Engineer: The target is acylphosphatase from Methanosarcinales: MKTVQIIVTGRVQGVGFRYFTVRCANDLGLCGWVRNLPDGSVETAIQGQGEKIEEMIRLLKQGPGAANVSGLEIKEIESGSEELSGFAMRF

The starting nanobody, numbered sequentially along the chain: EVQLVESGGRLVRTGGSLRLSCAASGYTISFYGMGWFRQAPGKEREVVAAISGVEGTTWYADSVKGRFTISRDNAKNTVYLQMNSLKPEDTAVYYCARMRNIMDNLDLARAYKYWGQGTQVTVSS

Modelled complex:
């Protein structure tokens, strides 16, 4: 089980990106959360199997149809991170 | 802590083959874009091959296309550069590097954040 933090930049707020993220994560069985940041980017934490995280990253690079993803920065969170349950939006 | 350790550089004759290895620790290589760079004496460091994170899409500089192959073994957390048909102009210190994961199209931009110490490849006549 692995945990990653991802910062998504581009035209990604106000375009359904957070709902897209929740739906994709649920479909893949991933836990975590997603939120808008004040600088216009979207931050998400994703926890689960490495192969599912790979697919999630691929989906996030694409985004929903109205989005334009210009950048994606990934940081792995070290062992001992809090175990997350479910996948939800945070504010 | 992210660490990259290159190995496999040595002296080979023109036309020979060599495989370089880059052992990564502190992160999962399949999540991040990675590249091989080289620097000959008196020259700037140049990218020779790269592989994108999740998709594993490869990119090669024109000078090595058809001769070099970048690949990875996720189980060993290791990236390789297979170098065939080596030429004297391939002589350089070879570095492996990890991208910041910002660039989707493997742009040659200076997006690489972590670097290995380098391994010397020398191709003799």
């Amino acid at each position: 089980m692995k945990t990653v933090q991802i910062i998504v930049t581009g035209r990604v707020q106000g375009v359904g990106f957070r709902y897209f993220t929740v739906r994709c994560a649920n479909d893949l069985g991933l836990c975590g959360w997603v939120r808008n940041l004040p600088d216009g980017s979207v931050e998400t934490a994703i926890q689960g199997q490495g192969e599912k995280i790979e697919e999630m990253i691929r989906l996030l690079k694409q985004g929903p149809g109205a989005a334009n993803v210009s950048g994606l920065e990934i940081k792995e969170i070290e062992s001992g991170s809090e175990e997350l349950s479910g996948f939800a939006m945070r504010f | 802590e992210v660490q990259l350790v290159e190995s496999g550089g040595r002296l080979v004759r023109t036309g020979g083959s060599l495989r370089l290895s880059c052992a990564a620790s502190g992160y999962t290589i399949s999540f991040y874009g990675m590249g091989w760079f080289r620097q000959a004496p008196g020259k700037e460091r140049e990218v020779v091959a790269a592989i994108s994170g999740v998709e594993g899409t490869t990119w090669y500089a024109d000078s090595v296309k058809g001769r070099f192959t970048i690949s990875r073994d996720n189980a060993k957390n290791t990236v390789y550069l297979q170098m065939n048909s080596l030429k004297p102009e391939d002589t350089a210190v070879y570095y492996c590097a990890r991208m910041r994961n910002i660039m989707d199209n493997l742009d040659l931009a200076r997006a690489y954040k972590y670097w290995g110490q380098g391994t010397q490849v020398t191709v003799s006549s």

Analyst: All the structures and binding outcomes here come from computational prediction, and none is measured.

Engineer: The first round is Asn101→Arg in the binder's CDR3. What's its predicted effect on binding?

Analyst: Positive. Asn101 rests against target Ile74, whereas the long, positively charged arginine forms a salt bridge with target Glu73, a likely source of the gain. Binder Ile102 picks up contact with Ile74, though binder Phe31 loses touch with target Ile53 and Glu54. This becomes the baseline.

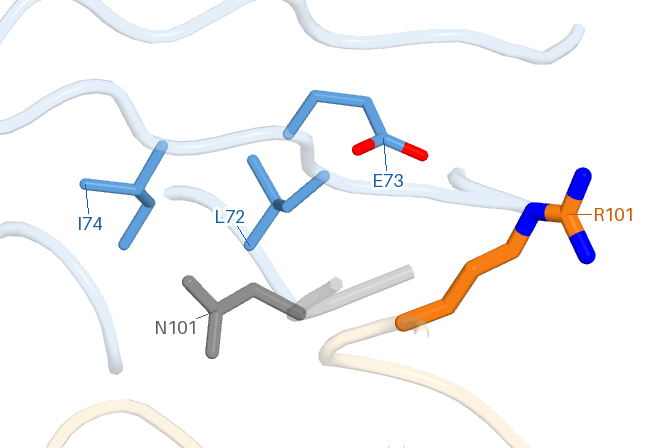
Asn101→Arg is shown with the old side chain in gray, the new one in orange, and target Leu72, Glu73 and Ile74 in blue. These views use one predicted model apiece and draw its polar contacts as dashes; the text goes by what most predictions agree on, which may be fewer bonds.

Engineer: Should I expect Met34→His in CDR1, with Arg100→Asp and Arg101→Asn in CDR3, to leave binding intact or change it?

Analyst: Expect a large change for the better. The salt bridge goes, but the restored Asn101 now lies against target Gly71 and hydrogen-bonds to the backbone of target Leu72. Binder Phe31 gains contact with target Lys2, Ile53 and Glu54. Position 34 has no steady contact before or after, and Asp100 replaces an unengaged arginine with a negative charge near target Glu73, normally a drawback. No single edit can take the credit, and all three carry forward.

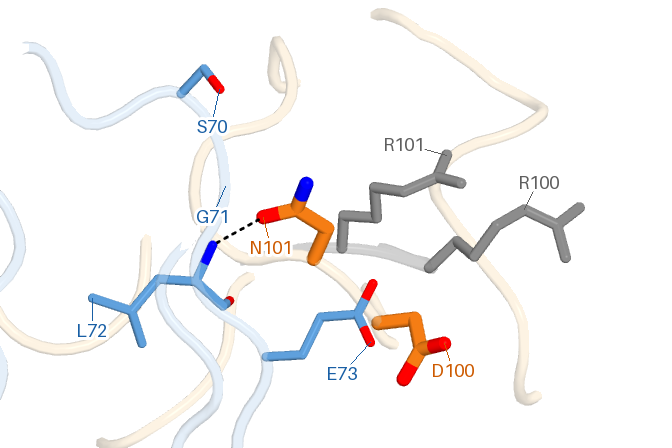
Arg101→Asn and Arg100→Asp are shown beside target Ser70, Gly71, Leu72 and Glu73.

Engineer: Is predicted binding preserved with Glu55→Asp in CDR2, plus Asp100→Lys and Ile102→Leu in CDR3?

Analyst: No, it's greatly reduced, and the variant has no reliable placement on the target. In the baseline, Glu55 forms a salt bridge with target Lys61, and Ile102 nestles against target Lys61, Leu72 and Ile74. A shorter acid and a differently branched side chain might spoil that fit, even though Lys100 removes the like charge near target Glu73. The baseline stays.

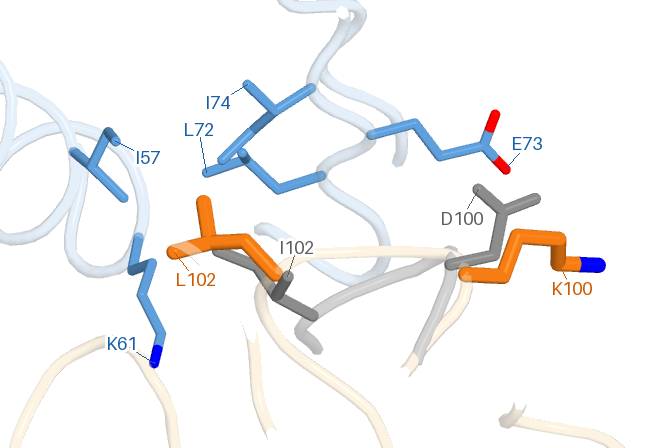
Ile102→Leu and Asp100→Lys are laid onto the baseline pose near target Ile57, Lys61, Leu72, Glu73 and Ile74.

Engineer: What's the predicted effect of Ile29→Val in CDR1 with Gly53→Ala in CDR2?

Analyst: Strongly positive. Neither residue at position 29 makes a lasting target contact. Gly53 makes none either, but Ala53 has a backbone hydrogen bond to target Lys61. Alanine is less flexible than glycine and may hold the loop in a suitable shape, although Val29 could also contribute indirectly. Both edits join the baseline.

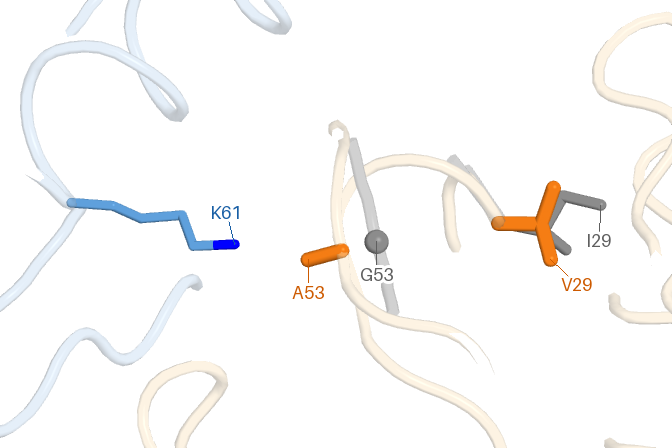
Gly53→Ala and Ile29→Val are shown with target Lys61.

Engineer: Should I expect Asp100→Arg alone to leave binding intact, or change it?

Analyst: Expect it to change, much for the worse. A positive charge near target Glu73 sounds attractive, but both aspartate and arginine only graze target Leu72 and Glu73. The contacts don't explain the loss. Asp100 stays.

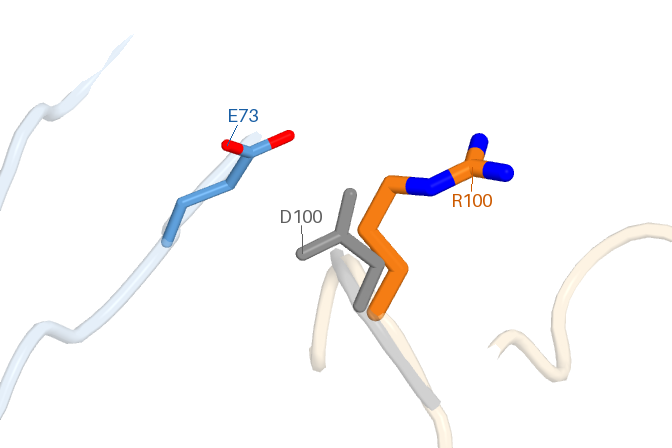
Asp100→Arg is shown beside target Glu73.

Engineer: Is modelled binding preserved with Ile102→Leu on its own?

Analyst: No, it falls sharply. Both residues pair their backbone with that of target Leu72, but leucine trades contact with target Lys61 for Ile74. Binder Ala53 loses its bond to Lys61, and binder Tyr32 exchanges its bonds to the target's Ile74 backbone and Glu76 for one to the Glu76 backbone. Binder Asp100 gains a backbone bond with Ile74. Moving the side chain's branch point seems to shift the wider interface, so Ile102 is kept.

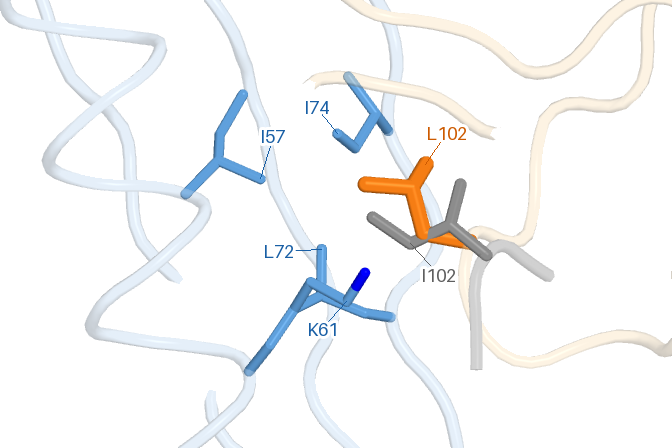
Ile102→Leu is shown among target Ile57, Lys61, Leu72 and Ile74.

Engineer: This round combines Val29→Ile in CDR1 with Asn101→Arg and Met103→Pro in CDR3. What's the computed effect?

Analyst: Strongly negative. Met103 spreads across target Lys61, Val69, Ser70, Gly71 and Leu72, while the short, rigid proline just brushes Ser70 and Gly71. Arg101 gives up asparagine's bond to Leu72 and hydrogen-bonds to target Thr9, without the salt bridge it makes in the first round. Binder Tyr32 and Ala53 also lose their baseline hydrogen bonds. The same residue can evidently play different roles in different surroundings. None of these edits is kept.

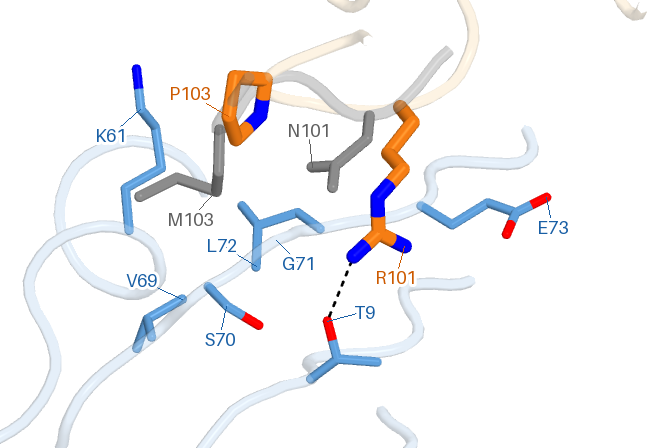
Met103→Pro and Asn101→Arg are shown with target Thr9, Lys61 and Val69 through Glu73.

Engineer: Should I expect Asn101→Gly to alter binding or leave it intact?

Analyst: Expect it to be far worse, with no dependable bound arrangement. Glycine has no side chain to replace asparagine's against target Gly71 and the Leu72 backbone, and it may also loosen CDR3. The baseline keeps Asn101.

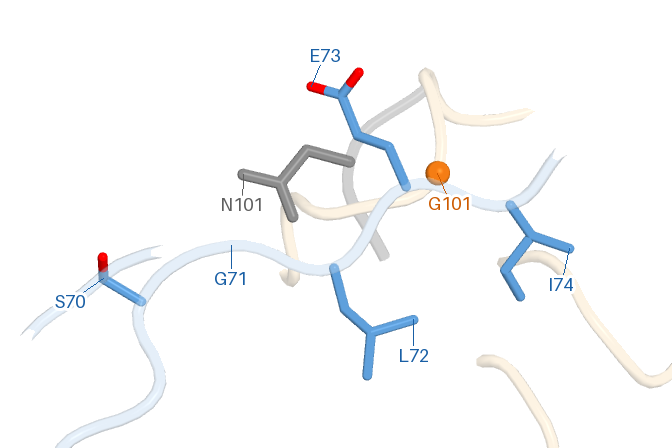
Asn101→Gly is laid onto the baseline pose beside target Ser70 through Ile74.

Engineer: Does Ser30→Arg in CDR1 preserve predicted binding?

Analyst: No, it's much reduced. Serine hydrogen-bonds to Glu54 on a target helix, and arginine lies against the same residue and forms a salt bridge. That looks favorable, so the contacts leave the result unexplained. A new salt bridge doesn't guarantee a better design, and Ser30 stays.

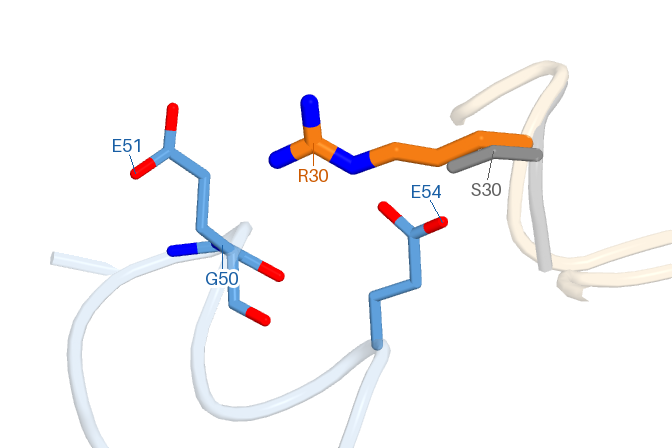
Ser30→Arg is shown near target Gly50, Glu51 and Glu54.

Engineer: What do Ala53→Gly and Asp100→Arg together do to modelled binding?

Analyst: The effect is strongly negative, and the binder's position becomes uncertain. Ala53 provides the baseline's backbone bond to target Lys61, while Asp100 hardly meets the target. Since Asp100→Arg is already very costly alone, this round can't establish the cost of glycine. Neither is adopted.

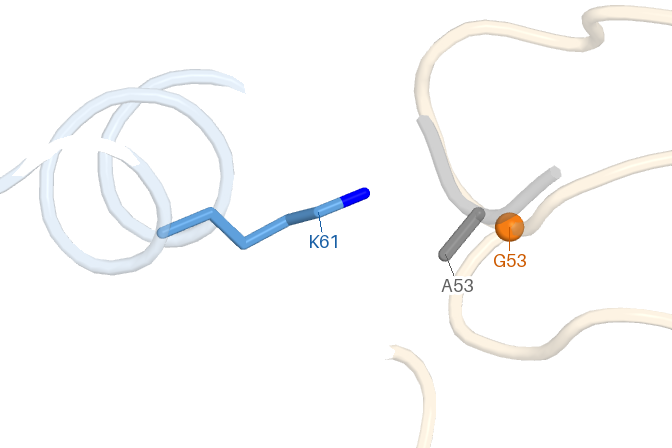
Ala53→Gly is shown with target Lys61.

Engineer: Should I expect binding to hold or change with Asn101→Leu and Met103→Ile?

Analyst: Expect a large change for the worse. Leucine's side chain can't make asparagine's hydrogen bond to the target Leu72 backbone, and it only skims Leu72 and Glu73. Isoleucine, shorter than methionine, keeps just a light touch on target Ser70 and Gly71. Binder Tyr32 also loses its bonds to target Ile74 and Glu76. Hydrophobic character alone seems insufficient, though either edit could be responsible. The baseline stands.

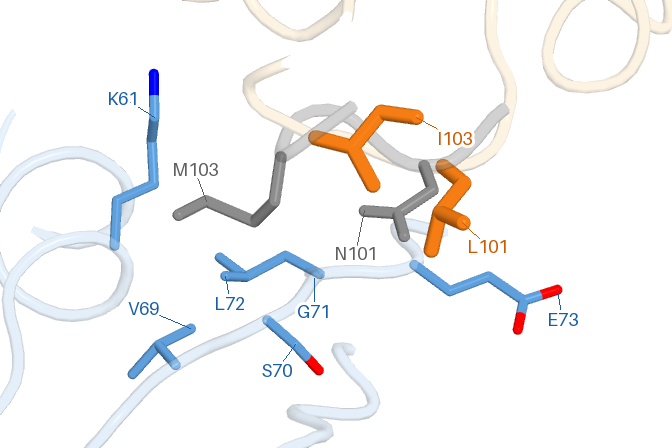
Met103→Ile and Asn101→Leu are shown with target Lys61 and Val69 through Glu73.

Engineer: Is computed binding preserved with Thr28→Ser in CDR1 and Met103→Gly in CDR3?

Analyst: No, it drops steeply, and no trustworthy complex emerges. Thr28 hydrogen-bonds to target Lys2 and Glu76, and serine at least retains its hydroxyl. Glycine removes the entire side chain that covers target Lys61 and Val69 through Leu72. That makes it the likelier cause, but it isn't isolated here. Both edits are dropped.

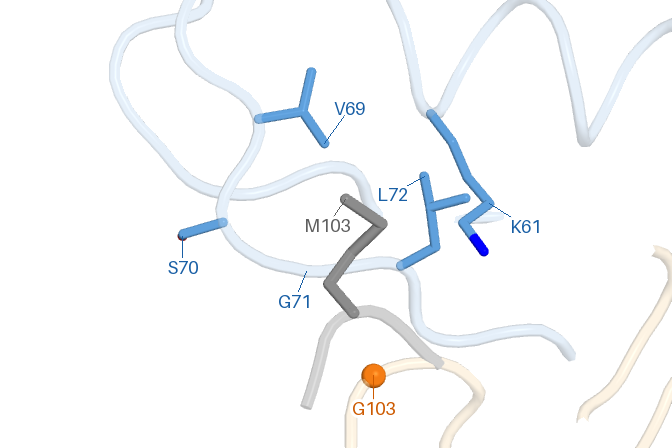
Met103→Gly is shown beside target Lys61 and Val69 through Leu72.

Engineer: What's the predicted effect of combining His34→Met, Asn101→Leu and Met103→Ile?

Analyst: Strongly negative. The two CDR3 edits again replace residues that engage target Gly71 and Leu72, and this time the binder can't be placed with confidence. His34 has no steady target contact, so any support it gives is presumably indirect. The CDR3 pair already fares badly by itself, which leaves histidine's role unsettled. The baseline is unchanged.

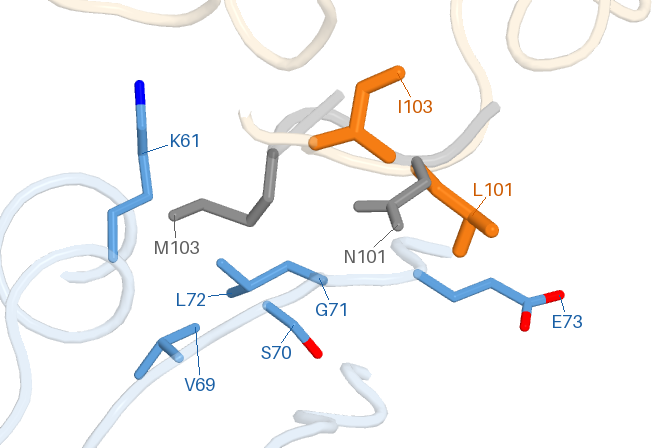
Met103→Ile and Asn101→Leu appear alongside target Lys61 and Val69 through Glu73.

Engineer: Should I expect Ala53→Gly with Asn101→Ser to leave binding intact, or change it?

Analyst: Expect it to worsen greatly. Gly53 loses the backbone bond to target Lys61, and Ser101 loses the bond to target Leu72, scarcely reaching that residue or Glu73. CDR1 changes too: binder Phe31 trades target Ile57 for Gly50 and Ile74, binder Thr28 leans on target Lys2, and binder Tyr32 loses both hydrogen bonds. The binder appears to seat differently, and neither edit carries forward.

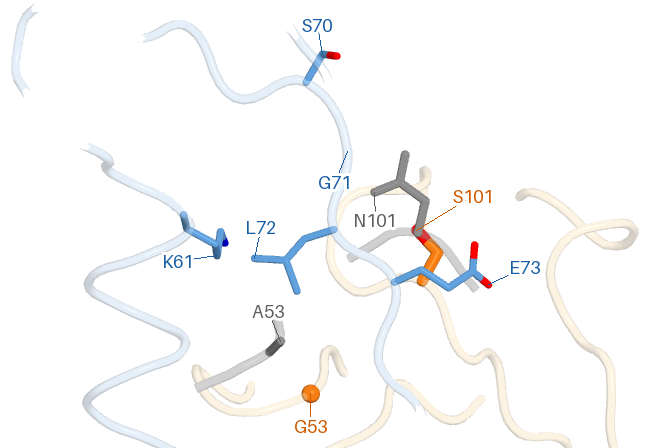
Asn101→Ser and Ala53→Gly are shown with target Lys61 and Ser70 through Glu73.

Engineer: Is predicted binding preserved with Phe31→Arg in CDR1?

Analyst: No, it's far weaker, with no convincing bound position. The phenylalanine ring sits against target Val4, Ile53 and Ile57, along with Lys2, Glu54 and Glu76. Despite the nearby acids, the hydrophobic part of this patch probably suits a charged side chain poorly. Phe31 stays.

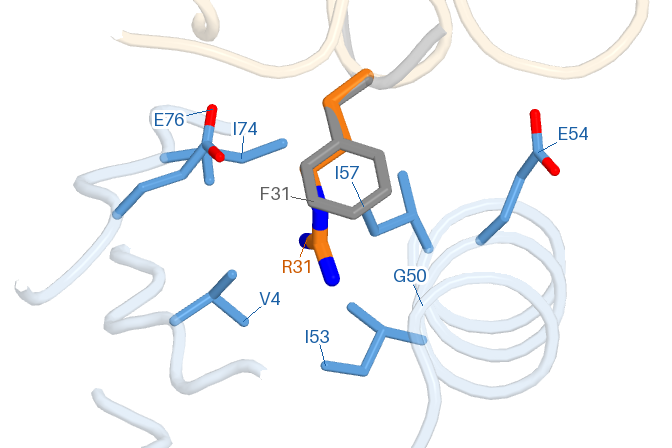
Phe31→Arg is laid onto the baseline pose among target Val4, Ile53, Glu54, Ile57 and Glu76.

Engineer: What's the modelled effect of Gly56→Pro in CDR2 with Met103→Gly?

Analyst: Strongly negative, and the complex is again uncertain. Gly56 has no regular target contact, but proline could distort the loop beside binder Glu55, the salt-bridge partner of target Lys61. Losing methionine's broad contact with target Val69 through Leu72 could also account for it. The two effects can't be separated, and the baseline remains.

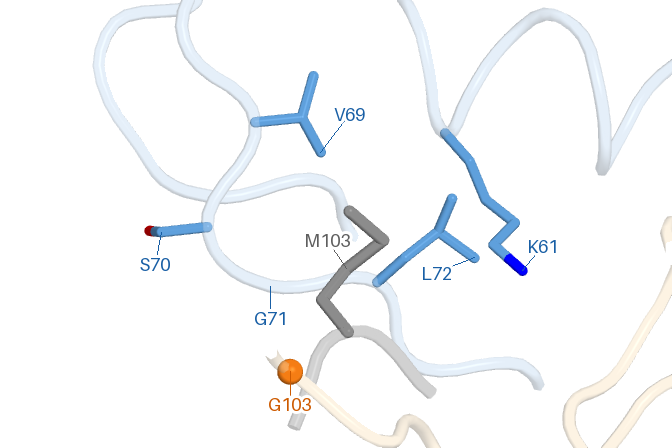
Met103→Gly is laid onto the baseline pose near target Lys61 and Val69 through Leu72.

Engineer: With Phe31→Leu and Asp100→Lys, should I expect binding to stay intact or change?

Analyst: Expect a large decline. Of phenylalanine's partners, leucine retains only target Glu76, losing the hydrophobic Val4, Ile53 and Ile57. Lys100 comes to rest against target Glu73, but without a salt bridge. This suggests the patch needs the ring's size and shape, although the lysine may share the blame. Neither is kept.

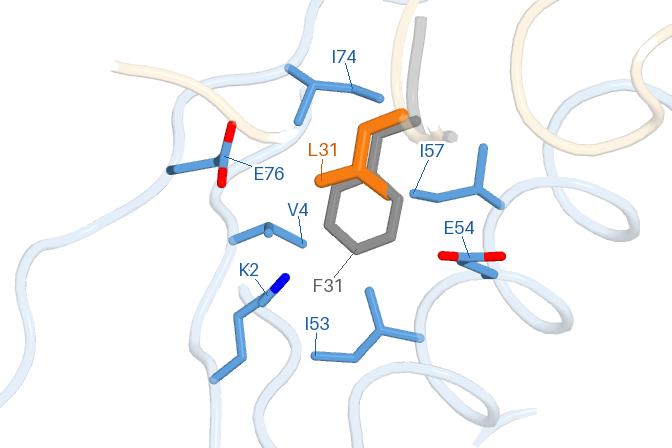
Phe31→Leu is shown among target Lys2, Val4, Ile53, Glu54, Ile57 and Glu76.

Engineer: Does Met103→Phe preserve computed binding?

Analyst: No, it's greatly reduced. Phenylalanine touches the same target residues as methionine, Lys61 and Val69 through Leu72. However, binder Ala53 loses its bond to Lys61, and binder Tyr32 loses its bond to target Glu76. A bulky, rigid ring may force adjustments that flexible methionine avoids. Met103 stays.

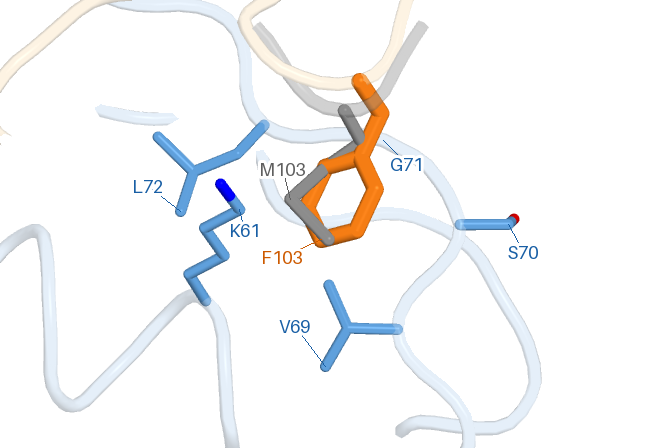
Met103→Phe is shown against target Lys61 and Val69 through Leu72.

Engineer: What's the predicted effect of Asn101→Ser alone?

Analyst: Negative. Serine is polar but apparently too short to keep asparagine's contact with target Gly71 and its bond to the Leu72 backbone. Binder Thr28, Phe31 and Tyr32 change contacts just as they do when this edit accompanies Ala53→Gly. The decline is smaller than for that pair, which suggests Ala53 makes its own contribution. Asn101 is retained.

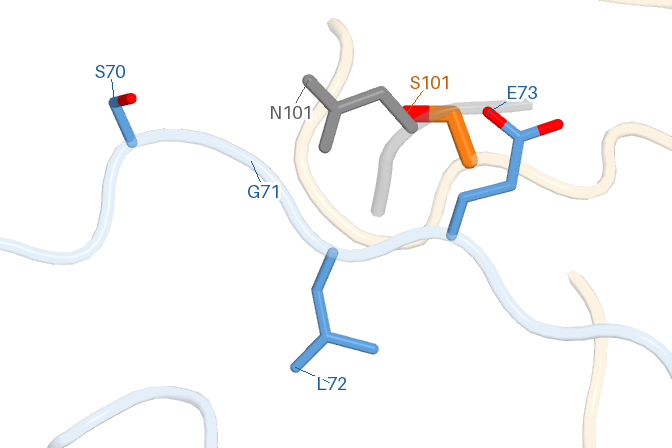
Asn101→Ser is shown beside target Ser70, Gly71, Leu72 and Glu73.

Engineer: Which design is best overall?

Analyst: The baseline from the fourth round, which is predicted to bind far better than the start and has a confidently modelled interface. It carries Ile29→Val, Met34→His, Gly53→Ala and Arg100→Asp, with position 101 back at its original asparagine.

Its sequence is: EVQLVESGGRLVRTGGSLRLSCAASGYTVSFYGHGWFRQAPGKEREVVAAISAVEGTTWYADSVKGRFTISRDNAKNTVYLQMNSLKPEDTAVYYCARMDNIMDNLDLARAYKYWGQGTQVTVSS

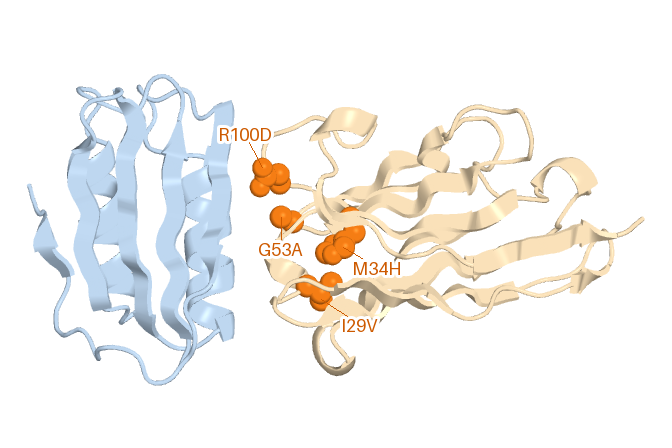
The whole final complex shows the target in pale blue and the binder in pale orange, with side chains that differ from the start as orange spheres.

Engineer: So what does this target want from a binder?

Analyst: The predictions favor a close fit across the target's helix around Glu54 to Lys61 and its strand from Ser70 to Glu76. In CDR3, that means Asn101 hydrogen-bonding to the target Leu72 backbone, beta-branched Ile102 pairing backbones with Leu72, and long, flexible Met103 covering the neighboring surface. In CDR1, they favor aromatic Phe31 on the hydrophobic patch, flanked by hydrogen bonds from Thr28, small Ser30 and Tyr32. In CDR2, the Ala53 backbone and acidic Glu55 engage target Lys61, while Val54 lies along the helix. Binder Tyr32 and Val54 are never edited, so their case rests on contacts alone.

The predictions also prefer aspartate to arginine at binder position 100, for reasons the contacts don't reveal, while the separate worth of binder Val29 and His34 is unknown. In this setting they disfavor adding positive charges merely because target acids are near, putting glycine at contact positions, and changing the length, branching or bulk of the side chains at binder positions 101 to 103.